# Reshaping a nanobody against an MmcQ/YjbR protein

The surface covered by this nanobody had an oily side and a charged side. The target, a bacterial DNA-binding protein of the MmcQ/YjbR family, presented loops bearing phenylalanine, leucine and tryptophan alongside a tail rich in lysine. All structures and binding effects here were predicted by a model, and none was measured.

Target sequence: MKKPIAFSFVLDELFSIHPTVKPMFGCHAIYHGEKIVLITRNKPEHAYDNGVWVATTPEHHDSLKSEFPSLRSINLFGSKETAWQNIPAEADDFEEAVLKACAHICKGDKRIGKIPKAKKRKKS

Starting nanobody: QVQLVESGGGLVQAGGSLRLSCAVSGRTDSIIMLGWFRQAPGKEREFVAGIFWEGGLTYVADSAKGRFTISRDNAKNSVYLQMDSLKPEDTALYYCAATDDEFPDEEDLESYMSYWGQGTQVTVSS

Residues are numbered sequentially along each chain, not by an antibody scheme. The nanobody's binding loops are CDR1, CDR2 and CDR3. Each trial was compared with the reference, the best design up to that point.

## Trial 1: Position 57

Leucine 57 to phenylalanine changed a CDR2 residue that rested against the target's Glu45 and Leu76. Predicted binding was essentially unchanged, and the reference stayed. The ring kept the Leu76 contact but lost Glu45, so the extra bulk apparently bought nothing.

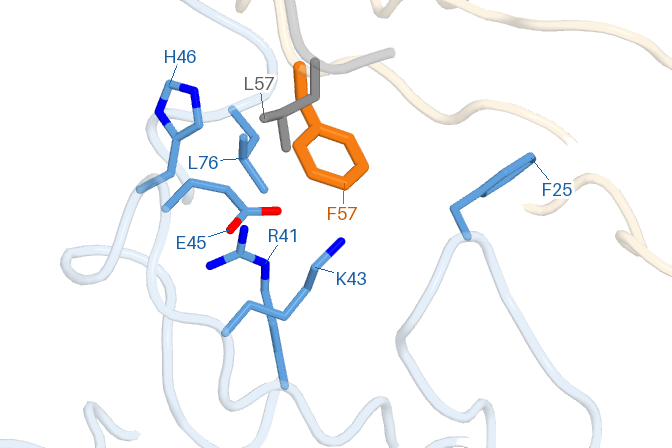
Leucine 57 to phenylalanine near the target's Glu45, His46 and Leu76, with the old side chain gray, the new one orange and target residues blue. These views use one predicted model apiece and draw its polar contacts as dashes; the text goes by what most predictions agree on, which may be fewer bonds.

## Trial 2: Position 102

Glutamate 102 to tyrosine altered a CDR3 residue that touched the target's Thr82 and hydrogen-bonded to the backbone of Ala83. The change had no clear effect on computed binding and was not kept. Tyrosine gave up those contacts to lie against the target's Phe77, perhaps an even trade.

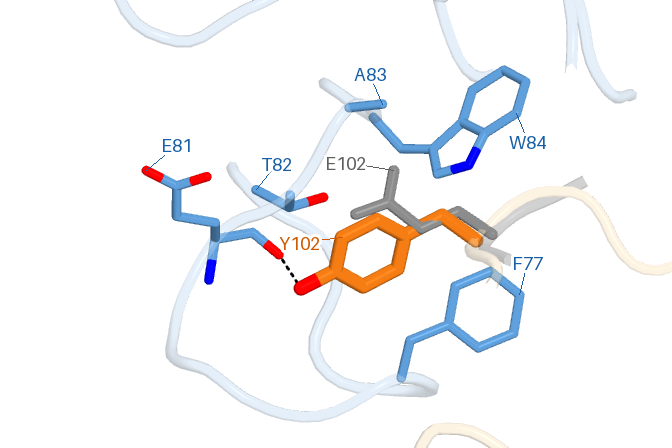
Glutamate 102 to tyrosine beside the target's Phe77, Thr82 and Ala83.

## Trial 3: Position 101

Aspartate 101 to valine replaced a CDR3 residue hydrogen-bonded to the target's backbone at Lys117 and Ala118. In predicted binding, this was neither a gain nor a loss, and aspartate stayed. Valine's side chain cannot form hydrogen bonds and simply leaned on Lys117. A new salt bridge from the binder's Asp100 to the target's Lys120 may have compensated.

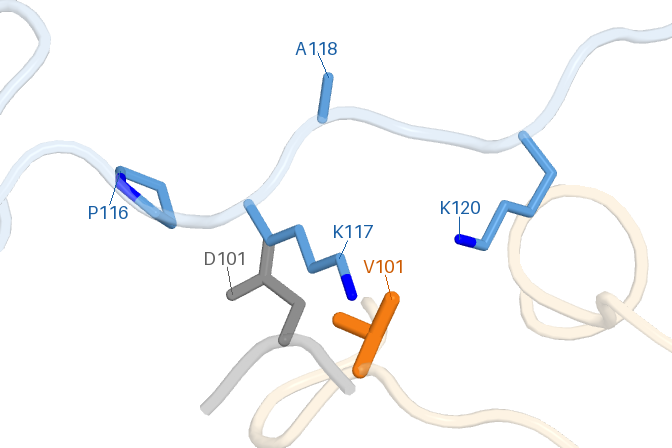
Aspartate 101 to valine near the target's Lys117 and Ala118.

## Trial 4: Positions 55, 103, 107 and 111

This trial combined glycine 55 to tryptophan in CDR2 with phenylalanine 103 to glutamate, glutamate 107 to aspartate and serine 111 to glutamate in CDR3. Gly55 had shared a backbone hydrogen bond with the target's Leu76, and Phe103 had nestled among the target's Ile36, Ala83, Trp84, Lys114 and Pro116. Glu107 had touched the target's Pro23, while Ser111 only grazed the tail.

As far as modelled binding went, the set was detrimental and was dropped. The model could not place the binder reliably. Putting a charge into Phe103's largely hydrophobic pocket was a plausible cause, but no change was isolated.

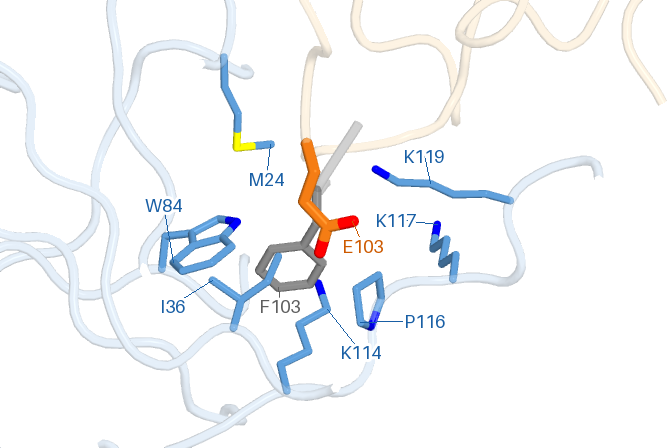
Phenylalanine 103 to glutamate among the target's Ile36, Trp84, Lys114 and Pro116.

## Trial 5: Position 52

Phenylalanine 52 to aspartate changed a CDR2 residue that lay against the target's Phe25 and Phe77. Predicted binding fell far below the reference, and the change was discarded. No trustworthy binding arrangement emerged. Aspartate is short and costly to strip of water, which probably made it a poor partner for the target's rings.

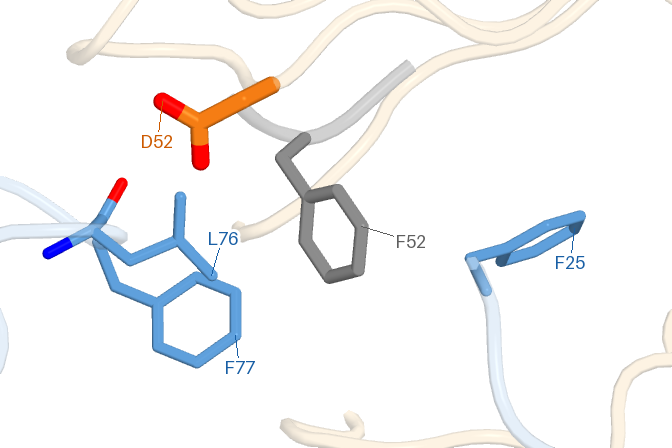
Phenylalanine 52 to aspartate near the target's Phe25, Leu76 and Phe77.

## Trial 6: Position 100

Aspartate 100 to alanine replaced a CDR3 residue that formed a salt bridge with the target's Lys117. With alanine, the binder was expected to bind about as strongly, so the reference stood. Ala100 made no lasting contact, while the binder's Glu102 paired with the target's Lys114. With so many lysines available, one salt bridge could apparently stand in for another.

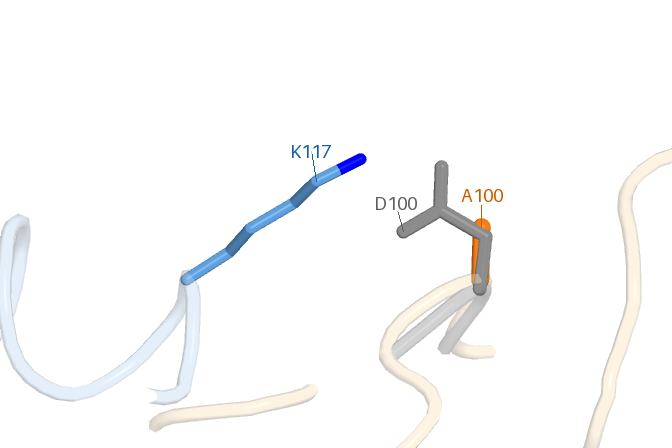
Aspartate 100 to alanine beside the target's Lys117.

## Trial 7: Position 52

Phenylalanine 52 to tryptophan revisited the CDR2 residue touching the target's Phe25 and Phe77. Binding, as predicted, stayed about level, and phenylalanine remained. Tryptophan kept both contacts and also reached the target's Met24. Together with the aspartate result, this suggested that the site suited an aromatic side chain but did not reward a larger one.

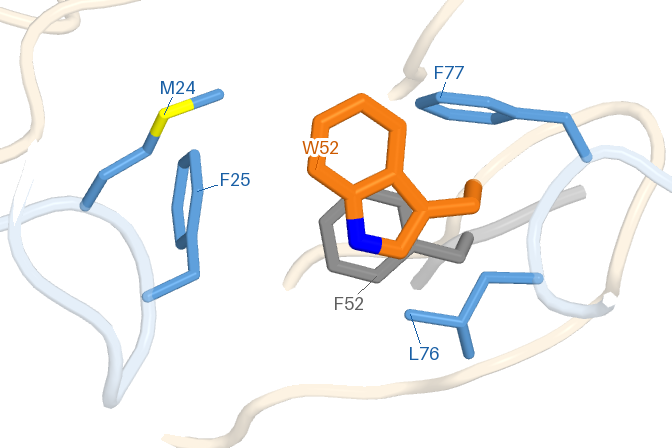
Phenylalanine 52 to tryptophan against the target's Met24, Phe25 and Phe77.

## Trial 8: Positions 31, 100, 102 and 109

Isoleucine 31 to aspartate in CDR1 accompanied aspartate 100 to tyrosine, glutamate 102 to arginine and leucine 109 to valine in CDR3. Ile31 had no consistent partner. On the target, Asp100 had paired with Lys117, Glu102 had met Thr82 and Ala83, and Leu109 had touched Phe25.

The combination was unfavorable for computed binding and was set aside. The binder's placement became uncertain, leaving no contacts to interpret. Making CDR3 less negative near so many lysines may have hurt, though the changes could not be separated.

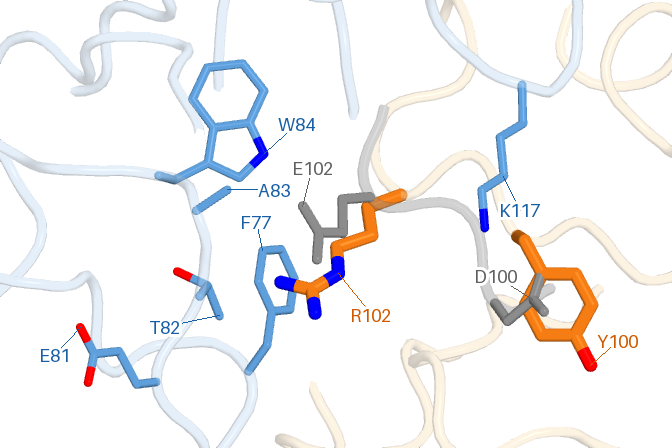
Glutamate 102 to arginine and aspartate 100 to tyrosine near the target's Thr82, Ala83 and Lys117.

## Trial 9: Positions 55, 108, 111 and 114

Glycine 55 to threonine in CDR2 came with aspartate 108 to isoleucine, serine 111 to lysine and serine 114 to aspartate in CDR3. Gly55 had bonded to the backbone of the target's Leu76, and Asp108 had paired with the target's Lys122. Ser111 had brushed the tail, and Ser114 had no regular partner.

In predicted binding, this was a large improvement, and the design became the reference. Thr55 both hydrogen-bonded to Leu76's backbone and pressed against that residue. Ile108 and Lys111 lay along the target's Lys119, whose hydrocarbon stem can support nonpolar contact, and Asp114 formed a salt bridge with the target's Lys117. Any of these could have helped, so the credit belonged to the set.

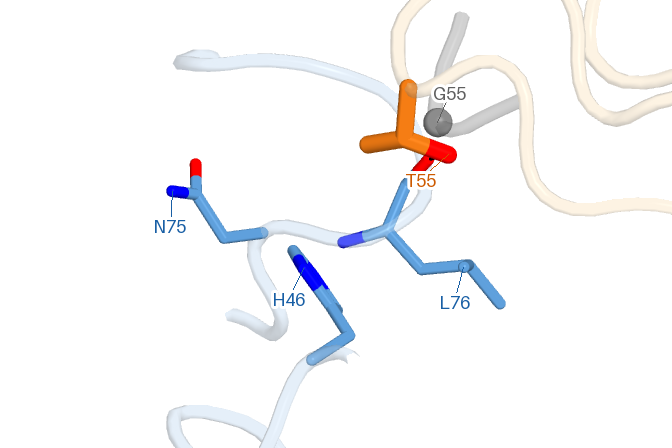
Glycine 55 to threonine beside the target's His46, Asn75 and Leu76.

## Trial 10: Position 103

Phenylalanine 103 to methionine altered the CDR3 residue now surrounded by the target's Ile36, Ala55, Ala83, Trp84 and Lys114. For modelled binding the change was detrimental, and phenylalanine stayed. Methionine kept Ile36, Trp84 and Lys114 but lost the alanines. Although hydrophobic, its slim, flexible chain probably filled the pocket less well than a flat ring.

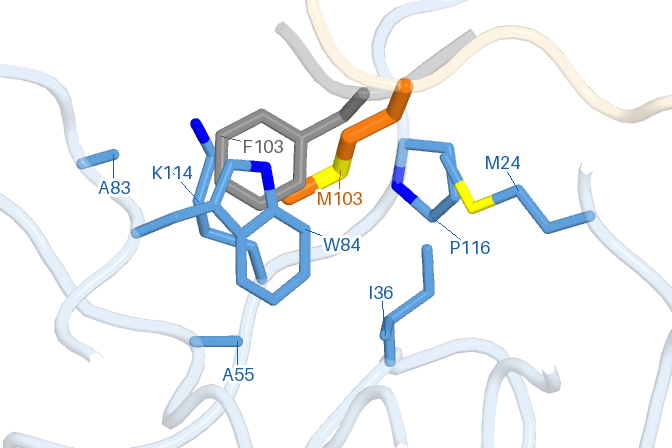
Phenylalanine 103 to methionine among the target's Ile36, Ala55, Ala83, Trp84 and Lys114.

## Trial 11: Position 110

Glutamate 110 to aspartate shortened a CDR3 residue with no persistent target contact. Computed binding was flat against the reference, which was retained. Aspartate found no partner either. The binder's Asp101 and Tyr112 lost contacts with the target's Lys117, at no apparent cost.

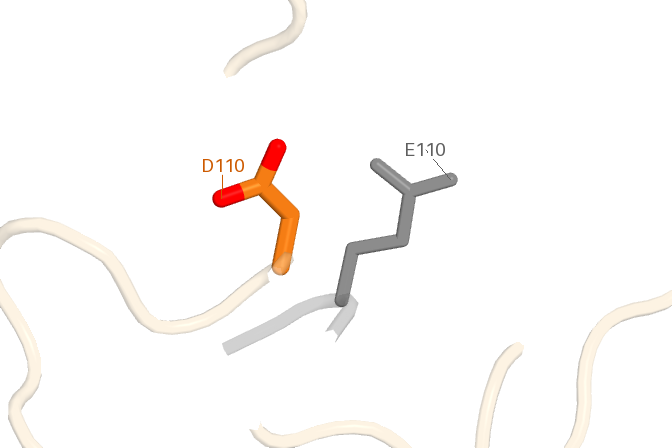
Glutamate 110 to aspartate, with no target residue close enough to be drawn.

## Trial 12: Position 112

Tyrosine 112 to glutamine replaced a CDR3 ring that lay against the target's Pro116 and Lys117 and hydrogen-bonded to the latter's backbone. Bearing glutamine, the binder was predicted to bind more strongly, and it became the reference.

Gln112 only skimmed the tail, so its own contacts did not explain the gain. The binder's Asp100 and Asp101 now engaged the target's Lys119, suggesting that removing the ring let the tail settle differently.

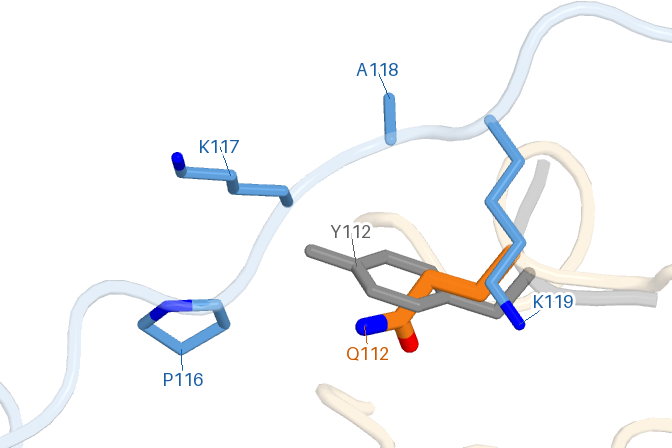
Tyrosine 112 to glutamine near the target's Pro116, Lys117, Ala118 and Lys119.

## Trial 13: Position 104

Proline 104 to leucine changed a CDR3 residue touching the target's Phe25. Predicted binding improved, and the change was carried forward. Leucine touched the same ring, while the binder's Glu102 gained contact with the target's Ala83 and a hydrogen bond to the backbone of Trp84. Leucine may have fitted Phe25 better, or losing proline's rigidity may have let the loop adjust.

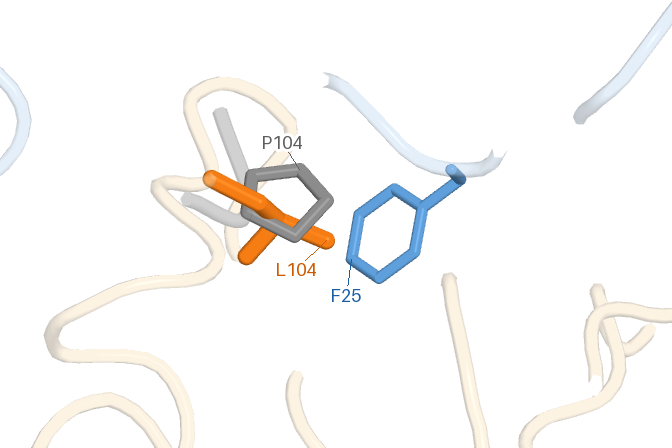
Proline 104 to leucine against the target's Phe25.

## Trial 14: Positions 59, 101, 106 and 109

Tyrosine 59 to tryptophan in CDR2 joined aspartate 101 to asparagine, glutamate 106 to aspartate and leucine 109 to proline in CDR3. On the target, Tyr59 had touched Phe25 and Gly26, Asp101 had touched Lys119, and Leu109 had met Phe25. Glu106 had run along Pro23 to Phe25, hydrogen-bonding to the backbone.

The set was strongly unfavorable for predicted binding and was rejected. Trp59 kept Phe25, but Asn101 and Asp106 made only glancing contact, and Pro109 lost its hold. The binder's Met33 also left Phe25. Thinner coverage of that ring was a likely contributor, though no single change could be blamed.

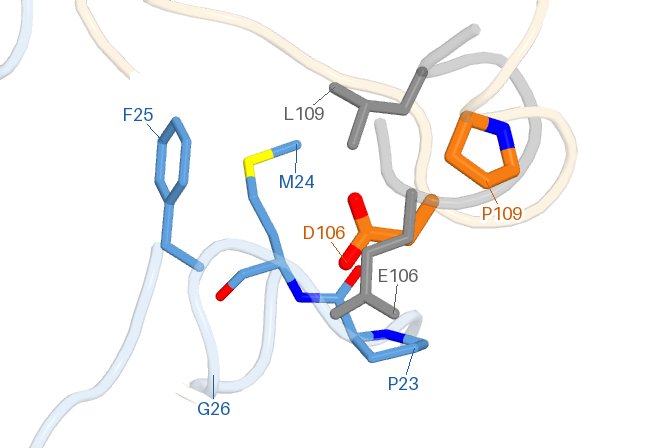
Glutamate 106 to aspartate and leucine 109 to proline near the target's Pro23, Met24 and Phe25.

## Trial 15: Positions 54, 57, 106 and 113

Glutamate 54 to lysine and leucine 57 to asparagine in CDR2 came with glutamate 106 to leucine and methionine 113 to glutamine in CDR3. On the target, Glu54 had touched Phe77 and Gly78, Leu57 had touched Glu45, His46 and Leu76, and Glu106 had gripped Pro23 to Phe25. Met113 had no stable partner.

In computed binding, the set was neither a step forward nor back, and it was not adopted. Lys54 kept Gly78, Asn57 hydrogen-bonded to His46, and Gln113 grazed the tail. Leu106 lost the hydrogen bonds but still covered Phe25. Those bonds may have been dispensable, or gains elsewhere may have masked their loss.

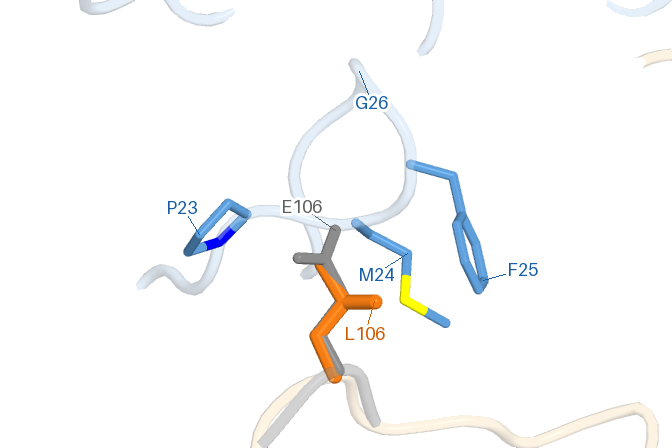
Glutamate 106 to leucine beside the target's Pro23, Met24 and Phe25.

## Trial 16: Positions 55, 103, 106 and 109

Threonine 55 to proline in CDR2 accompanied phenylalanine 103 to alanine, glutamate 106 to arginine and leucine 109 to phenylalanine in CDR3. Thr55 had bonded to the target's Leu76, Phe103 had filled the pocket by the target's Trp84, and Glu106 and Leu109 had both touched the target's Phe25.

For modelled binding the combination was detrimental, and the reference held. The binder shifted on the target. Arg106 and Phe109 still reached Phe25, but Pro55 lost the hydrogen bond and Ala103 touched only the target's Pro116. An emptied pocket would fit the methionine result, although this trial did not isolate it.

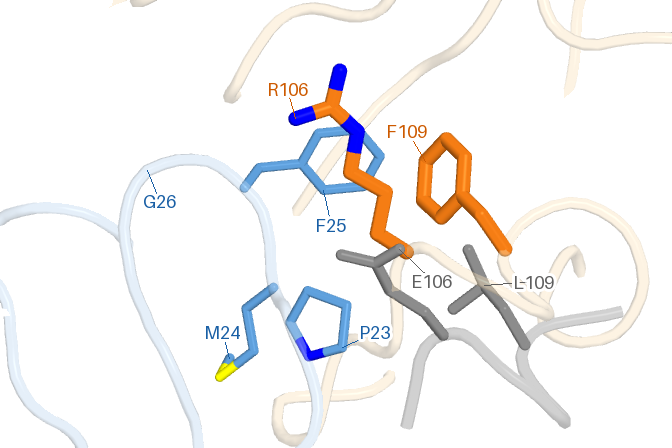
Glutamate 106 to arginine and leucine 109 to phenylalanine near the target's Pro23, Met24 and Phe25.

## Trial 17: Position 33

Methionine 33 to leucine altered a CDR1 residue resting on the target's Phe25. Predicted binding was about level with the reference, and methionine stayed. Leucine hardly reached the ring, suggesting that this contact mattered little while other binder residues covered it.

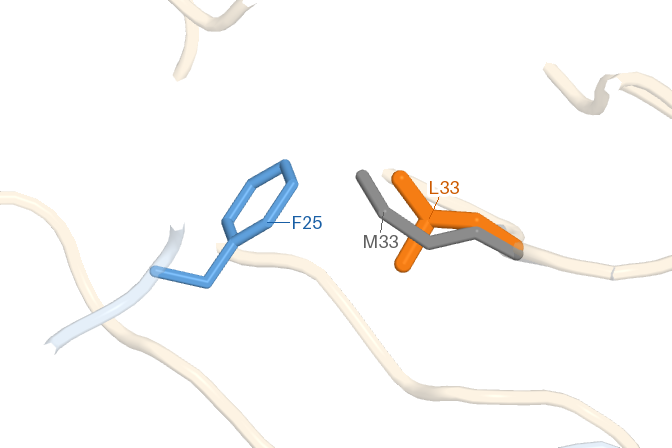
Methionine 33 to leucine near the target's Phe25.

## The resulting design

The best design came from trial 13 and carried Thr55, Leu104, Ile108, Lys111, Gln112 and Asp114. It was predicted to bind far better than the start, with a confidently modelled interface.

Final nanobody: QVQLVESGGGLVQAGGSLRLSCAVSGRTDSIIMLGWFRQAPGKEREFVAGIFWETGLTYVADSAKGRFTISRDNAKNSVYLQMDSLKPEDTALYYCAATDDEFLDEEILEKQMDYWGQGTQVTVSS

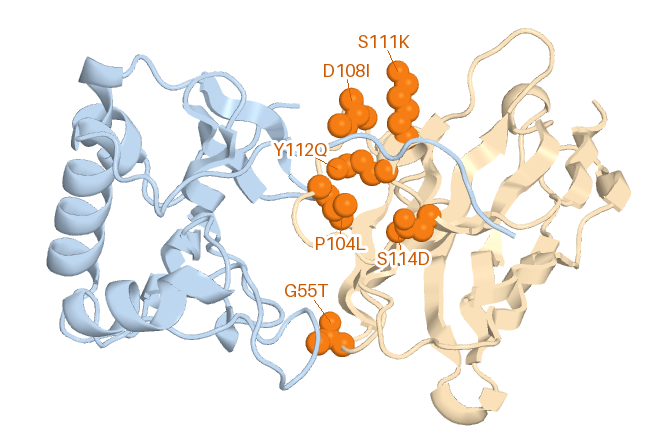
The final complex, with the target pale blue, the binder pale orange and side chains that differ from the start as orange spheres.

## What this target wants

The predictions favored aromatic side chains at two binder positions: 52, beside the target's Leu76 and Phe77, and 103, in the pocket by Trp84. Tryptophan was tolerated at 52, whereas aspartate there and methionine at 103 weakened predicted binding. They also favored keeping the target's Phe25 covered, as the binder's Tyr59, Leu104, Glu106 and Leu109 did, with leucine preferred to proline at 104.

Along the target's lysine-rich tail, the predictions favored glutamine over tyrosine at binder position 112. Ile108, Lys111 and Asp114 were supported only as a group with Thr55, which met the target's Leu76. Acidic residues suited the tail, but individual ones at binder positions 100 to 102 were replaceable in the starting design.

The modelled results argued against putting charge on the aromatic contacts, shrinking the binder's Phe103, or stripping several contacts from the target's Phe25 at once.